# Side chains at the interface of an antibody Fv and a DUF4157 protein

The starting design is an antibody Fv whose heavy and light chains both rest against the target, a DUF4157 domain-containing protein from Actinophytocola sp. (possibly just one domain of it).

Target: MANFEYGKAGRPAQWIILDTGAWGRAEVPGNRIWIAPRTPCDKVYSVAVHEWTHHMQGVVYRTWAEVQRELAPYGGPEMVADCGALLLGATWIRYGCPGRYTTDAAAAILRGERP

Starting design: VH: EVQLQQSGAELVKPGASVKLSCTASGFEYTDILIHWVKQRPEQGLEWIGRININSGYTKYDPKFQGKATITADTSSNTAYLQLSSLTSEDTAVYYCARGGPYQYWGQGTTLTVSS VL: DIVLTQSQKFMSTSVGDRVSVTCKASQNIGNWLAWYQQKPGQSPKALIYSATNRASGVPDRFTGSGSGTDFTLTISNVQSEDLAEYFCQQGDSELYTFGGGTKLEIK

This is the structural model for those sequences.
Amino acid sequence: MANFEYGKAGRPAQWIILDTGAWGRAEVPGNRIWIAPRTPCDKVYSVAVHEWTHHMQGVVYRTWAEVQRELAPYGGPEMVADCGALLLGATWIRYGCPGRYTTDAAAAILRGERP
Amino acid sequence: EVQLQQSGAELVKPGASVKLSCTASGFEYTDILIHWVKQRPEQGLEWIGRININSGYTKYDPKFQGKATITADTSSNTAYLQLSSLTSEDTAVYYCARGGPYQYWGQGTTLTVSS
Amino acid sequence: DIVLTQSQKFMSTSVGDRVSVTCKASQNIGNWLAWYQQKPGQSPKALIYSATNRASGVPDRFTGSGSGTDFTLTISNVQSEDLAEYFCQQGDSELYTFGGGTKLEIK
Repeated sequence: MANFEYGKAGRPAQWIILDTGAWGRAEVPGNRIWIAPRTPCDKVYSVAVHEWTHHMQGVVYRTWAEVQRELAPYGGPEMVADCGALLLGATWIRYGCPGRYTTDAAAAILRGERP
Repeated sequence: EVQLQQSGAELVKPGASVKLSCTASGFEYTDILIHWVKQRPEQGLEWIGRININSGYTKYDPKFQGKATITADTSSNTAYLQLSSLTSEDTAVYYCARGGPYQYWGQGTTLTVSS
Repeated sequence: DIVLTQSQKFMSTSVGDRVSVTCKASQNIGNWLAWYQQKPGQSPKALIYSATNRASGVPDRFTGSGSGTDFTLTISNVQSEDLAEYFCQQGDSELYTFGGGTKLEIK
């Protein structure tokens, strides 16, 4: 599966086709990303870039608890992941992208930087 | 599917306080960002603030500092809006909304402040 | 505060027409603009996000355009159920603001 890059900070992930109970899932931190085979074809890309943004949250931070705490001011890790997905060309999002403050945080995360 | 259910209409006297609720259901995840919005016919829509239910992190419009207090109960996926020192200016319909843009709106709660 | 101005408070049109609702921002807000529809007696419903993207379930006759300071919601082939008030909202600042609304009447 492809790795997504935004600037020069991308790190490879292992992409796995498996139904984990959700259309997509990512280890945070970690390197595994799952996409369910039942994911609608027109939403697969959007799901993938959402999960890639979660993967990058695990590159920037050391634990899921740290991600949750540090991203709370920006709307939380799911909203940041949806804004990251939109930056990467998603045409569908599940949680929402609240605005520029969340998107700026997502852009930093995608570059491998703390917002 | 996804629903935001708000508490019922309130009729209260000036000077009192009131606590409105917004319960989210149908979400697969607990990381939920809830906004509160005030609507009056001649003043339109006014954003009050937001809360991340999971972390408790809040942000308010300065116009509502001291008037509004937003809290949450993670175990019930419920956000609360408390309004203090009520005046006739607080008579409005209050909405909760989730997403970004607001994809999911509650049905609204009518608050009437009457002497 | 970022002020959003919808210069027309009321607009009147007929079924089948094309109508445009405008929203002007007091400063450059990029594409951080959303459009909402509120039918009489109902909650607002999201139509457009990021200036141009239709929210899920919104008919393709609703089109958003513009960037920076000038934004337009266009309704092609107006239907009787489009009787509503339309609001813009900016998300450039985390302190969200709304336009004053445009009430669309159908003759």

All structures and binding changes here are computational predictions, unconfirmed by measurement. Numbering is sequential along each chain and follows no antibody scheme.

Heavy-chain Y57, L33 and D31 lie along the target stretch from A72 to M79, while heavy-chain E28 and Y29 meet target R94 and Y95. Light-chain W32, G91, D92, E94 and Y96 gather around target P98 to T103, and heavy-chain R50 reaches both target P73 and Y101. Each mutant is made from, and compared with, the best design so far, called the incumbent.

## Light-chain CDR3 at the target backbone

Light-chain G91D replaces a glycine whose backbone hydrogen-bonds to that of target R100. The complex bearing this replacement is predicted to be tighter than the starting one. The aspartate keeps the bond and adds contact with target G99, although light-chain Y49 and Y96 lose their packing against target L86 and P98, respectively. The added surface, and perhaps a negative charge near R100, may account for the gain. This mutant becomes the incumbent.

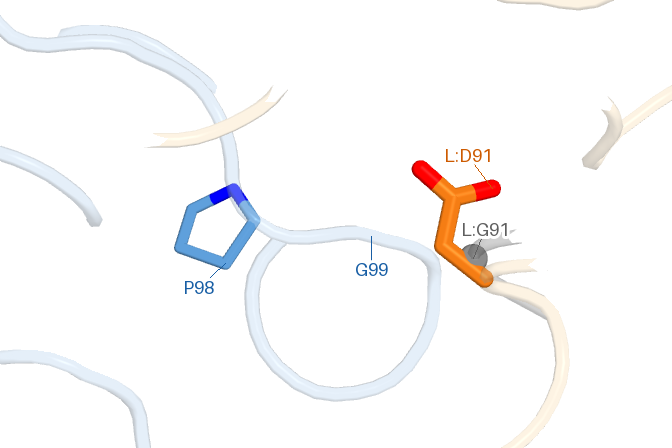
Light-chain G91D beside target P98 and G99, with the old side chain in gray, the new one in orange and target residues in blue. In every panel, a dashed line is a polar contact in that particular model; the text goes by what most predictions agree on, which may be fewer bonds.

## Heavy-chain CDR1 and CDR2

Heavy-chain D31N changes an aspartate that rests against target P77 and E78 and hydrogen-bonds to the E78 backbone. Should the binder carry it, affinity is expected to fall. The asparagine only grazes P77, and the salt bridge from heavy-chain E28 to target R94 disappears. Though similar in size, the amide apparently cannot settle where the carboxylate does. The incumbent keeps D31.

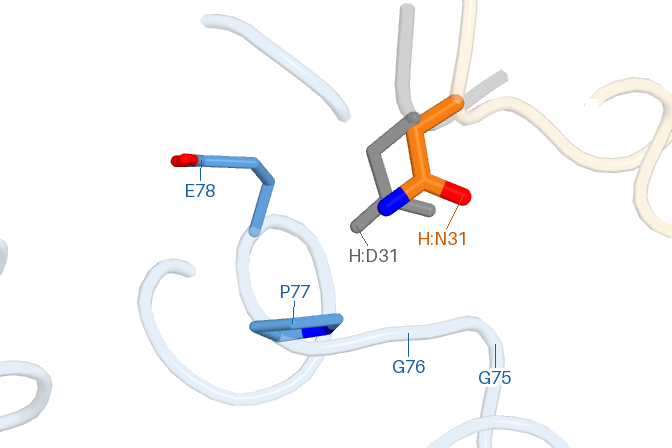
Heavy-chain D31N beside target G75, G76, P77 and E78.

Heavy-chain R50G removes an arginine that lies against target Y101 and hydrogen-bonds to it. This variant is computed to be a far weaker binder than the incumbent. Glycine makes no steady target contact. Removing so large a side chain may also leave a gap and loosen the surrounding loop, so the lost contacts need not be the whole cause. R50 stays.

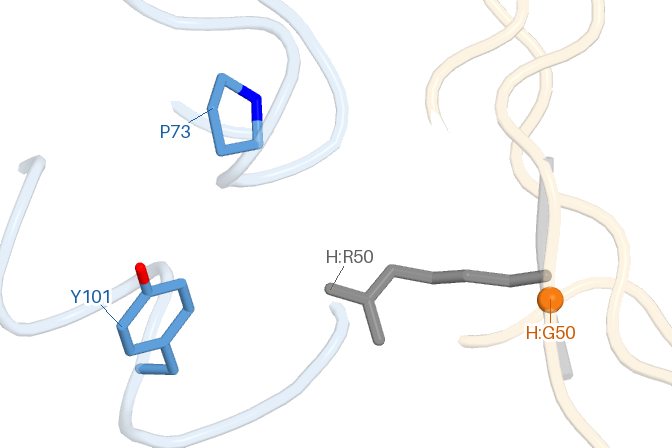
Heavy-chain R50G with target P73 and Y101.

## Light-chain CDR1

Light-chain W32Q exchanges a tryptophan that covers target G99, R100 and T103 for glutamine. Carrying it, the binder forms a modelled interaction far weaker than the incumbent's. The mutant cannot be placed reliably on the target, so its contacts are unknown. A flexible polar chain is probably a poor substitute for the broad, flat ring, and the replacement is dropped.

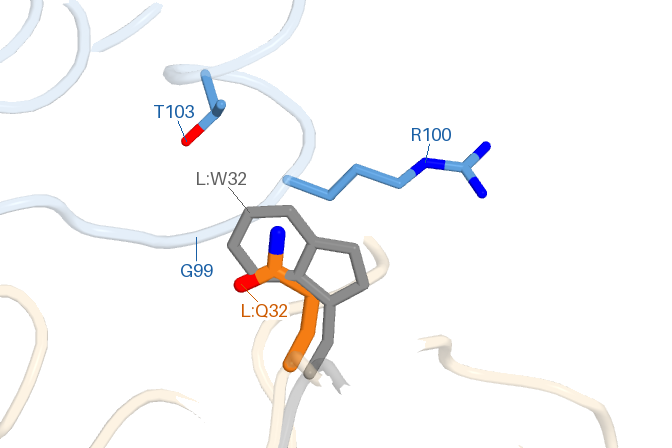
Light-chain W32Q laid onto the earlier design's pose, with target G99, R100 and T103.

Light-chain W32T puts threonine in place of that same ring over target G99, R100 and T103. As for this mutant, it ends up with far worse predicted binding. Its position on the target is again uncertain. Both results suggest that the site needs more surface than either smaller, polar residue supplies. W32 is retained.

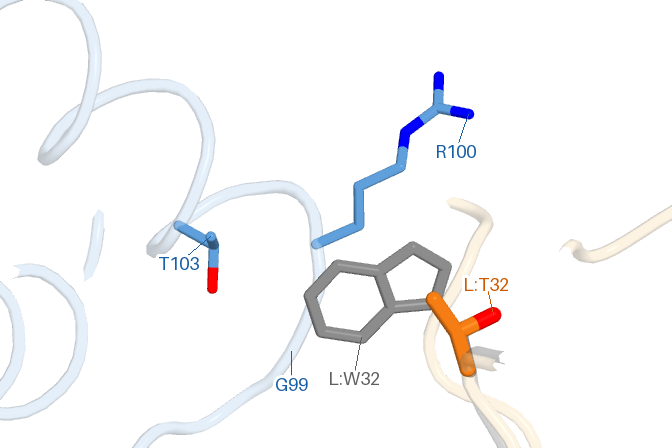
Light-chain W32T laid onto the earlier design's pose, with target G99, R100 and T103.

## The CDR3 loops around target P98

Heavy-chain G99Q adds a side chain where glycine only brushes target M79 and Y95. With it in place, the binder appears in the model to outbind the incumbent. The glutamine nestles against target M79 and P98, and heavy-chain N52 gains a hydrogen bond to the backbone of target G75. The side chain plausibly fills space that glycine leaves empty. The incumbent now carries heavy-chain G99Q along with light-chain G91D.

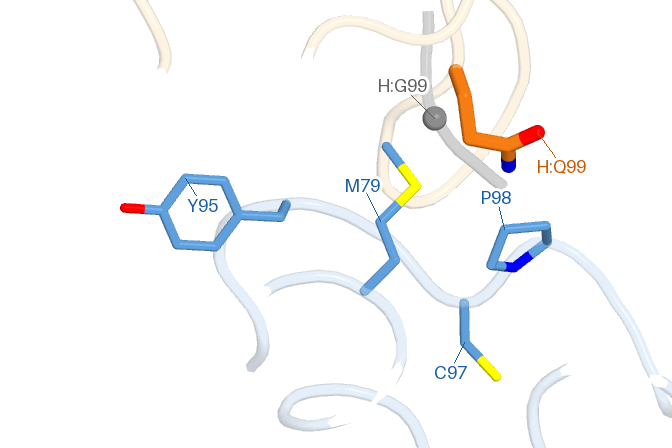
Heavy-chain G99Q among target M79, Y95, C97 and P98.

Light-chain Y96V replaces a tyrosine that hydrogen-bonds to the backbone of target P98. The resulting complex is predicted to be far looser than the incumbent's. Valine has no lasting contact with the target, presumably because it lacks both the reach and the hydroxyl of tyrosine. Y96 remains.

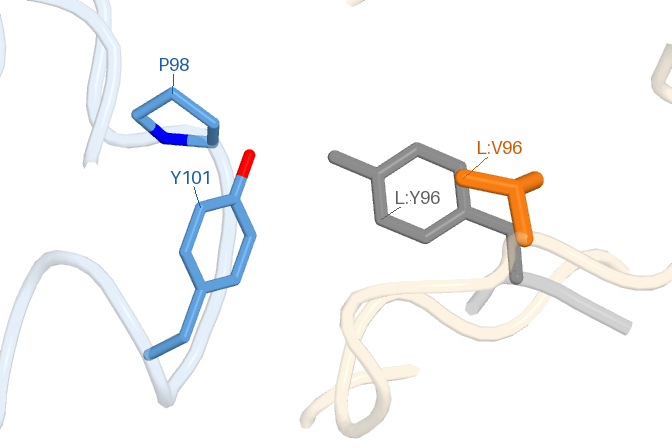
Light-chain Y96V near target P98 and Y101.

## The heavy-chain loops across the target

Heavy-chain Y57N shortens a residue whose ring leans on target A72 and P73. Should the binder carry it, predicted affinity holds roughly steady. The asparagine keeps only the A72 contact, and heavy-chain R50 loses its hydrogen bond and packing with target Y101. Meanwhile, heavy-chain Q99 gains contact with target C97 and a hydrogen bond to its backbone. These changes may offset one another. The incumbent is unchanged.

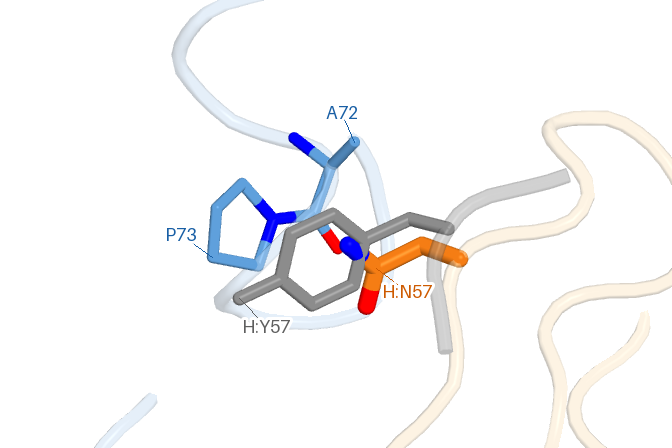
Heavy-chain Y57N beside target A72 and P73.

Heavy-chain P101D alters a proline that just skims target I93 and G96. This variant is about the same as the incumbent in computed binding. The aspartate sits more firmly against I93, but a charged group probably gains little from a hydrophobic neighbour. The replacement is not carried forward.

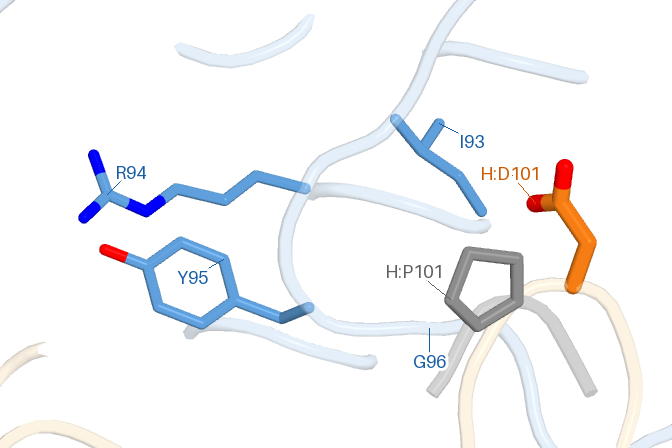
Heavy-chain P101D with target I93, R94, Y95 and G96.

Heavy-chain Q99I swaps the glutamine lying against target M79 and P98 for isoleucine. Carrying it, the binder is expected to interact far more weakly than the incumbent. The isoleucine makes no steady target contact. Elsewhere, heavy-chain R98 hydrogen-bonds to the backbone of target Y95 and heavy-chain Y102 meets target I93, suggesting a shifted fit. Branching close to the backbone, absent from both glycine and glutamine, may be hard to accommodate here. Q99 stays.

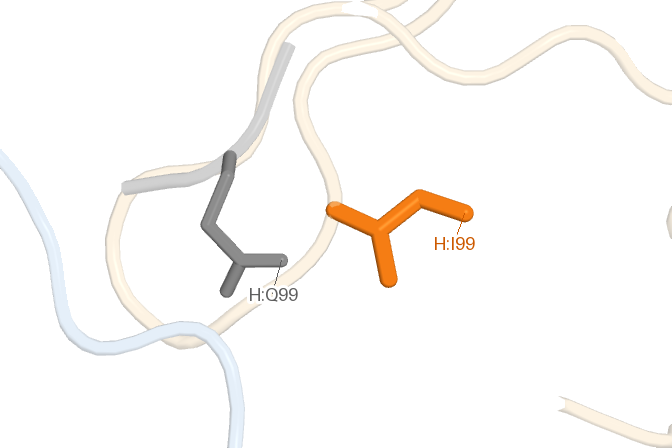
Heavy-chain Q99I, with the old binder laid onto the new pose and no target residue close enough to draw.

Heavy-chain Y29A removes a ring that contacts target Y95. As for this replacement, the modelled binder ends up binding about as well as before. The alanine has no steady contact, but heavy-chain F27 now meets Y95, so a neighbouring aromatic residue seems to compensate. The incumbent keeps Y29.

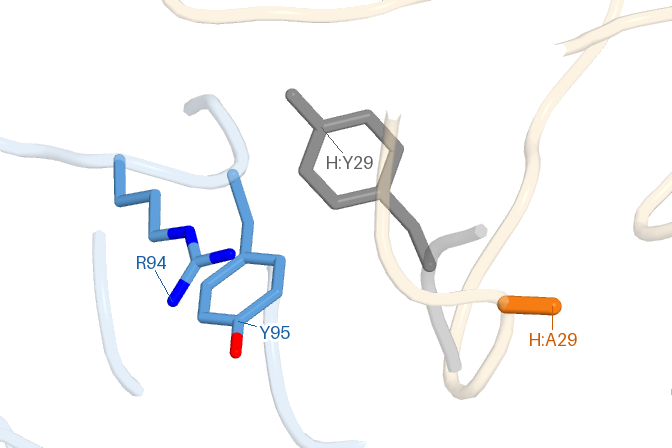
Heavy-chain Y29A near target R94 and Y95.

## Heavy-chain CDR2 and light-chain CDR3

Heavy-chain Y57R puts a long, positive side chain where tyrosine meets target A72 and P73. With it in place, the binder is predicted to underperform the incumbent. Arginine preserves both contacts, while heavy-chain R50 loses its packing against target Y101. Heavy-chain T30 gains contact with target Y95, and heavy-chain Q99 touches and hydrogen-bonds to target C97. These contacts do not explain the decline, though repulsion from heavy-chain R50 is a possibility. The mutant is set aside.

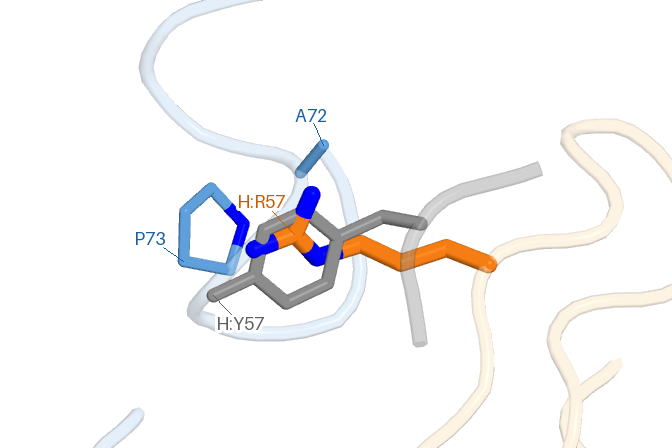
Heavy-chain Y57R beside target A72 and P73.

Heavy-chain Y57D replaces the same ring on target A72 and P73 with a short, negative side chain. The computed complex is likely about as tight as the incumbent's. Aspartate touches only A72, and heavy-chain R50 loses its packing against target Y101. Heavy-chain Q99 trades contact with target M79 for a hydrogen bond to the C97 backbone. As with asparagine, a short polar group seems tolerable, but the incumbent stands.

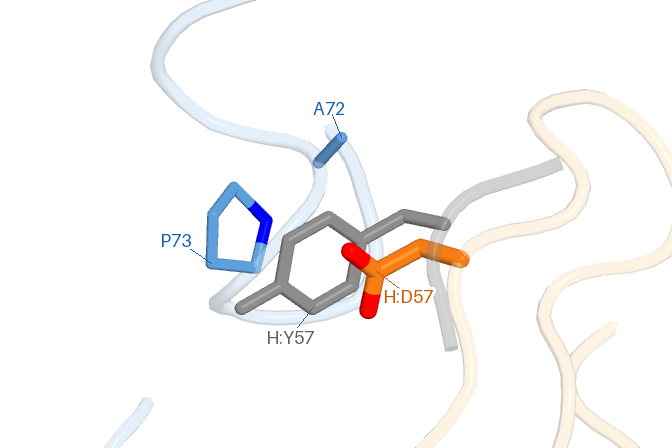
Heavy-chain Y57D beside target A72 and P73.

Light-chain S93Y enlarges a serine that has only glancing contact with target Y101. Should the binder carry it, affinity is expected to drop. The tyrosine finds no stable partner on the target. The contacts offer no clear cause, although its bulk might disturb the loop. S93 is kept.

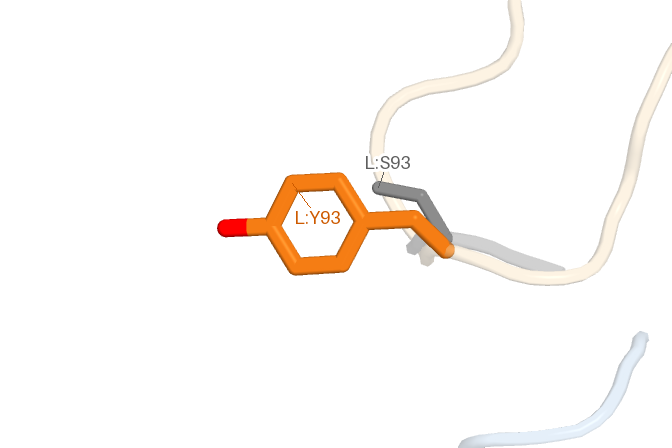
Light-chain S93Y, with no target residue close enough to draw.

Heavy-chain Y57A trims the side chain resting on target A72 and P73 to a methyl group. This variant is predicted to be a weaker binder than the incumbent. Alanine scarcely reaches A72, which tyrosine, asparagine and aspartate all contact. Reaching A72 therefore seems useful, although arginine shows that it is not sufficient. Y57 stays.

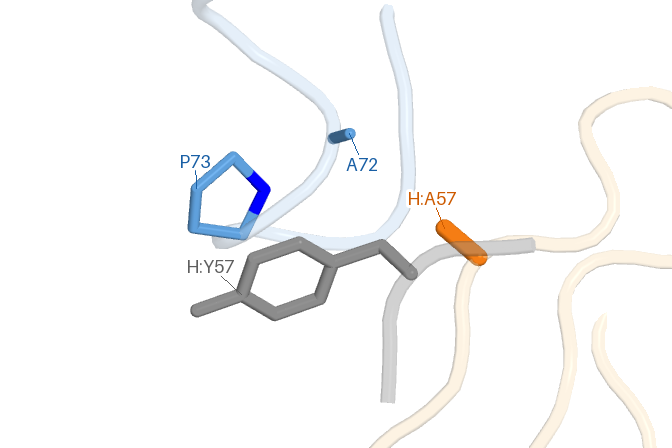
Heavy-chain Y57A beside target A72 and P73.

## The whole interface

The best design overall carries light-chain G91D and heavy-chain G99Q. It is predicted to bind far better than the starting design, and its interface is modelled with confidence.

Final design: VH: EVQLQQSGAELVKPGASVKLSCTASGFEYTDILIHWVKQRPEQGLEWIGRININSGYTKYDPKFQGKATITADTSSNTAYLQLSSLTSEDTAVYYCARQGPYQYWGQGTTLTVSS VL: DIVLTQSQKFMSTSVGDRVSVTCKASQNIGNWLAWYQQKPGQSPKALIYSATNRASGVPDRFTGSGSGTDFTLTISNVQSEDLAEYFCQQDDSELYTFGGGTKLEIK

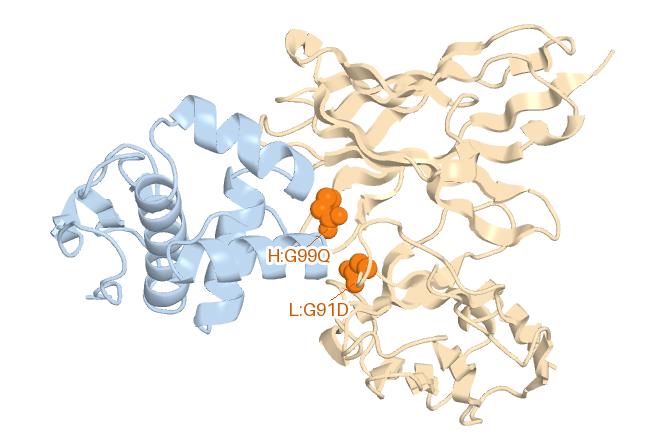
The whole final complex, with the target in pale blue, the binder in pale orange, and light-chain G91D and heavy-chain G99Q as orange spheres.

The predictions favor a binder that closely surrounds target P98 to T103. They call for a broad aromatic ring at light-chain 32, a tyrosine reaching the target backbone at light-chain 96, and a long arginine at heavy-chain 50. Aspartate at light-chain 91 and glutamine at heavy-chain 99 are preferred over glycine, apparently because they fill unused space. Near target E78, heavy-chain 31 is better as aspartate than as asparagine. Light-chain D92 forms a salt bridge with target R100, though no mutant tests its value.

There is more latitude at heavy-chain 29, which accepts alanine, and heavy-chain 101, which accepts aspartate. Heavy-chain 57 takes tyrosine, asparagine or aspartate about equally well. The predictions argue against arginine or alanine there, against isoleucine at heavy-chain 99 or tyrosine at light-chain 93, and strongly against shrinking light-chain W32, light-chain Y96 or heavy-chain R50.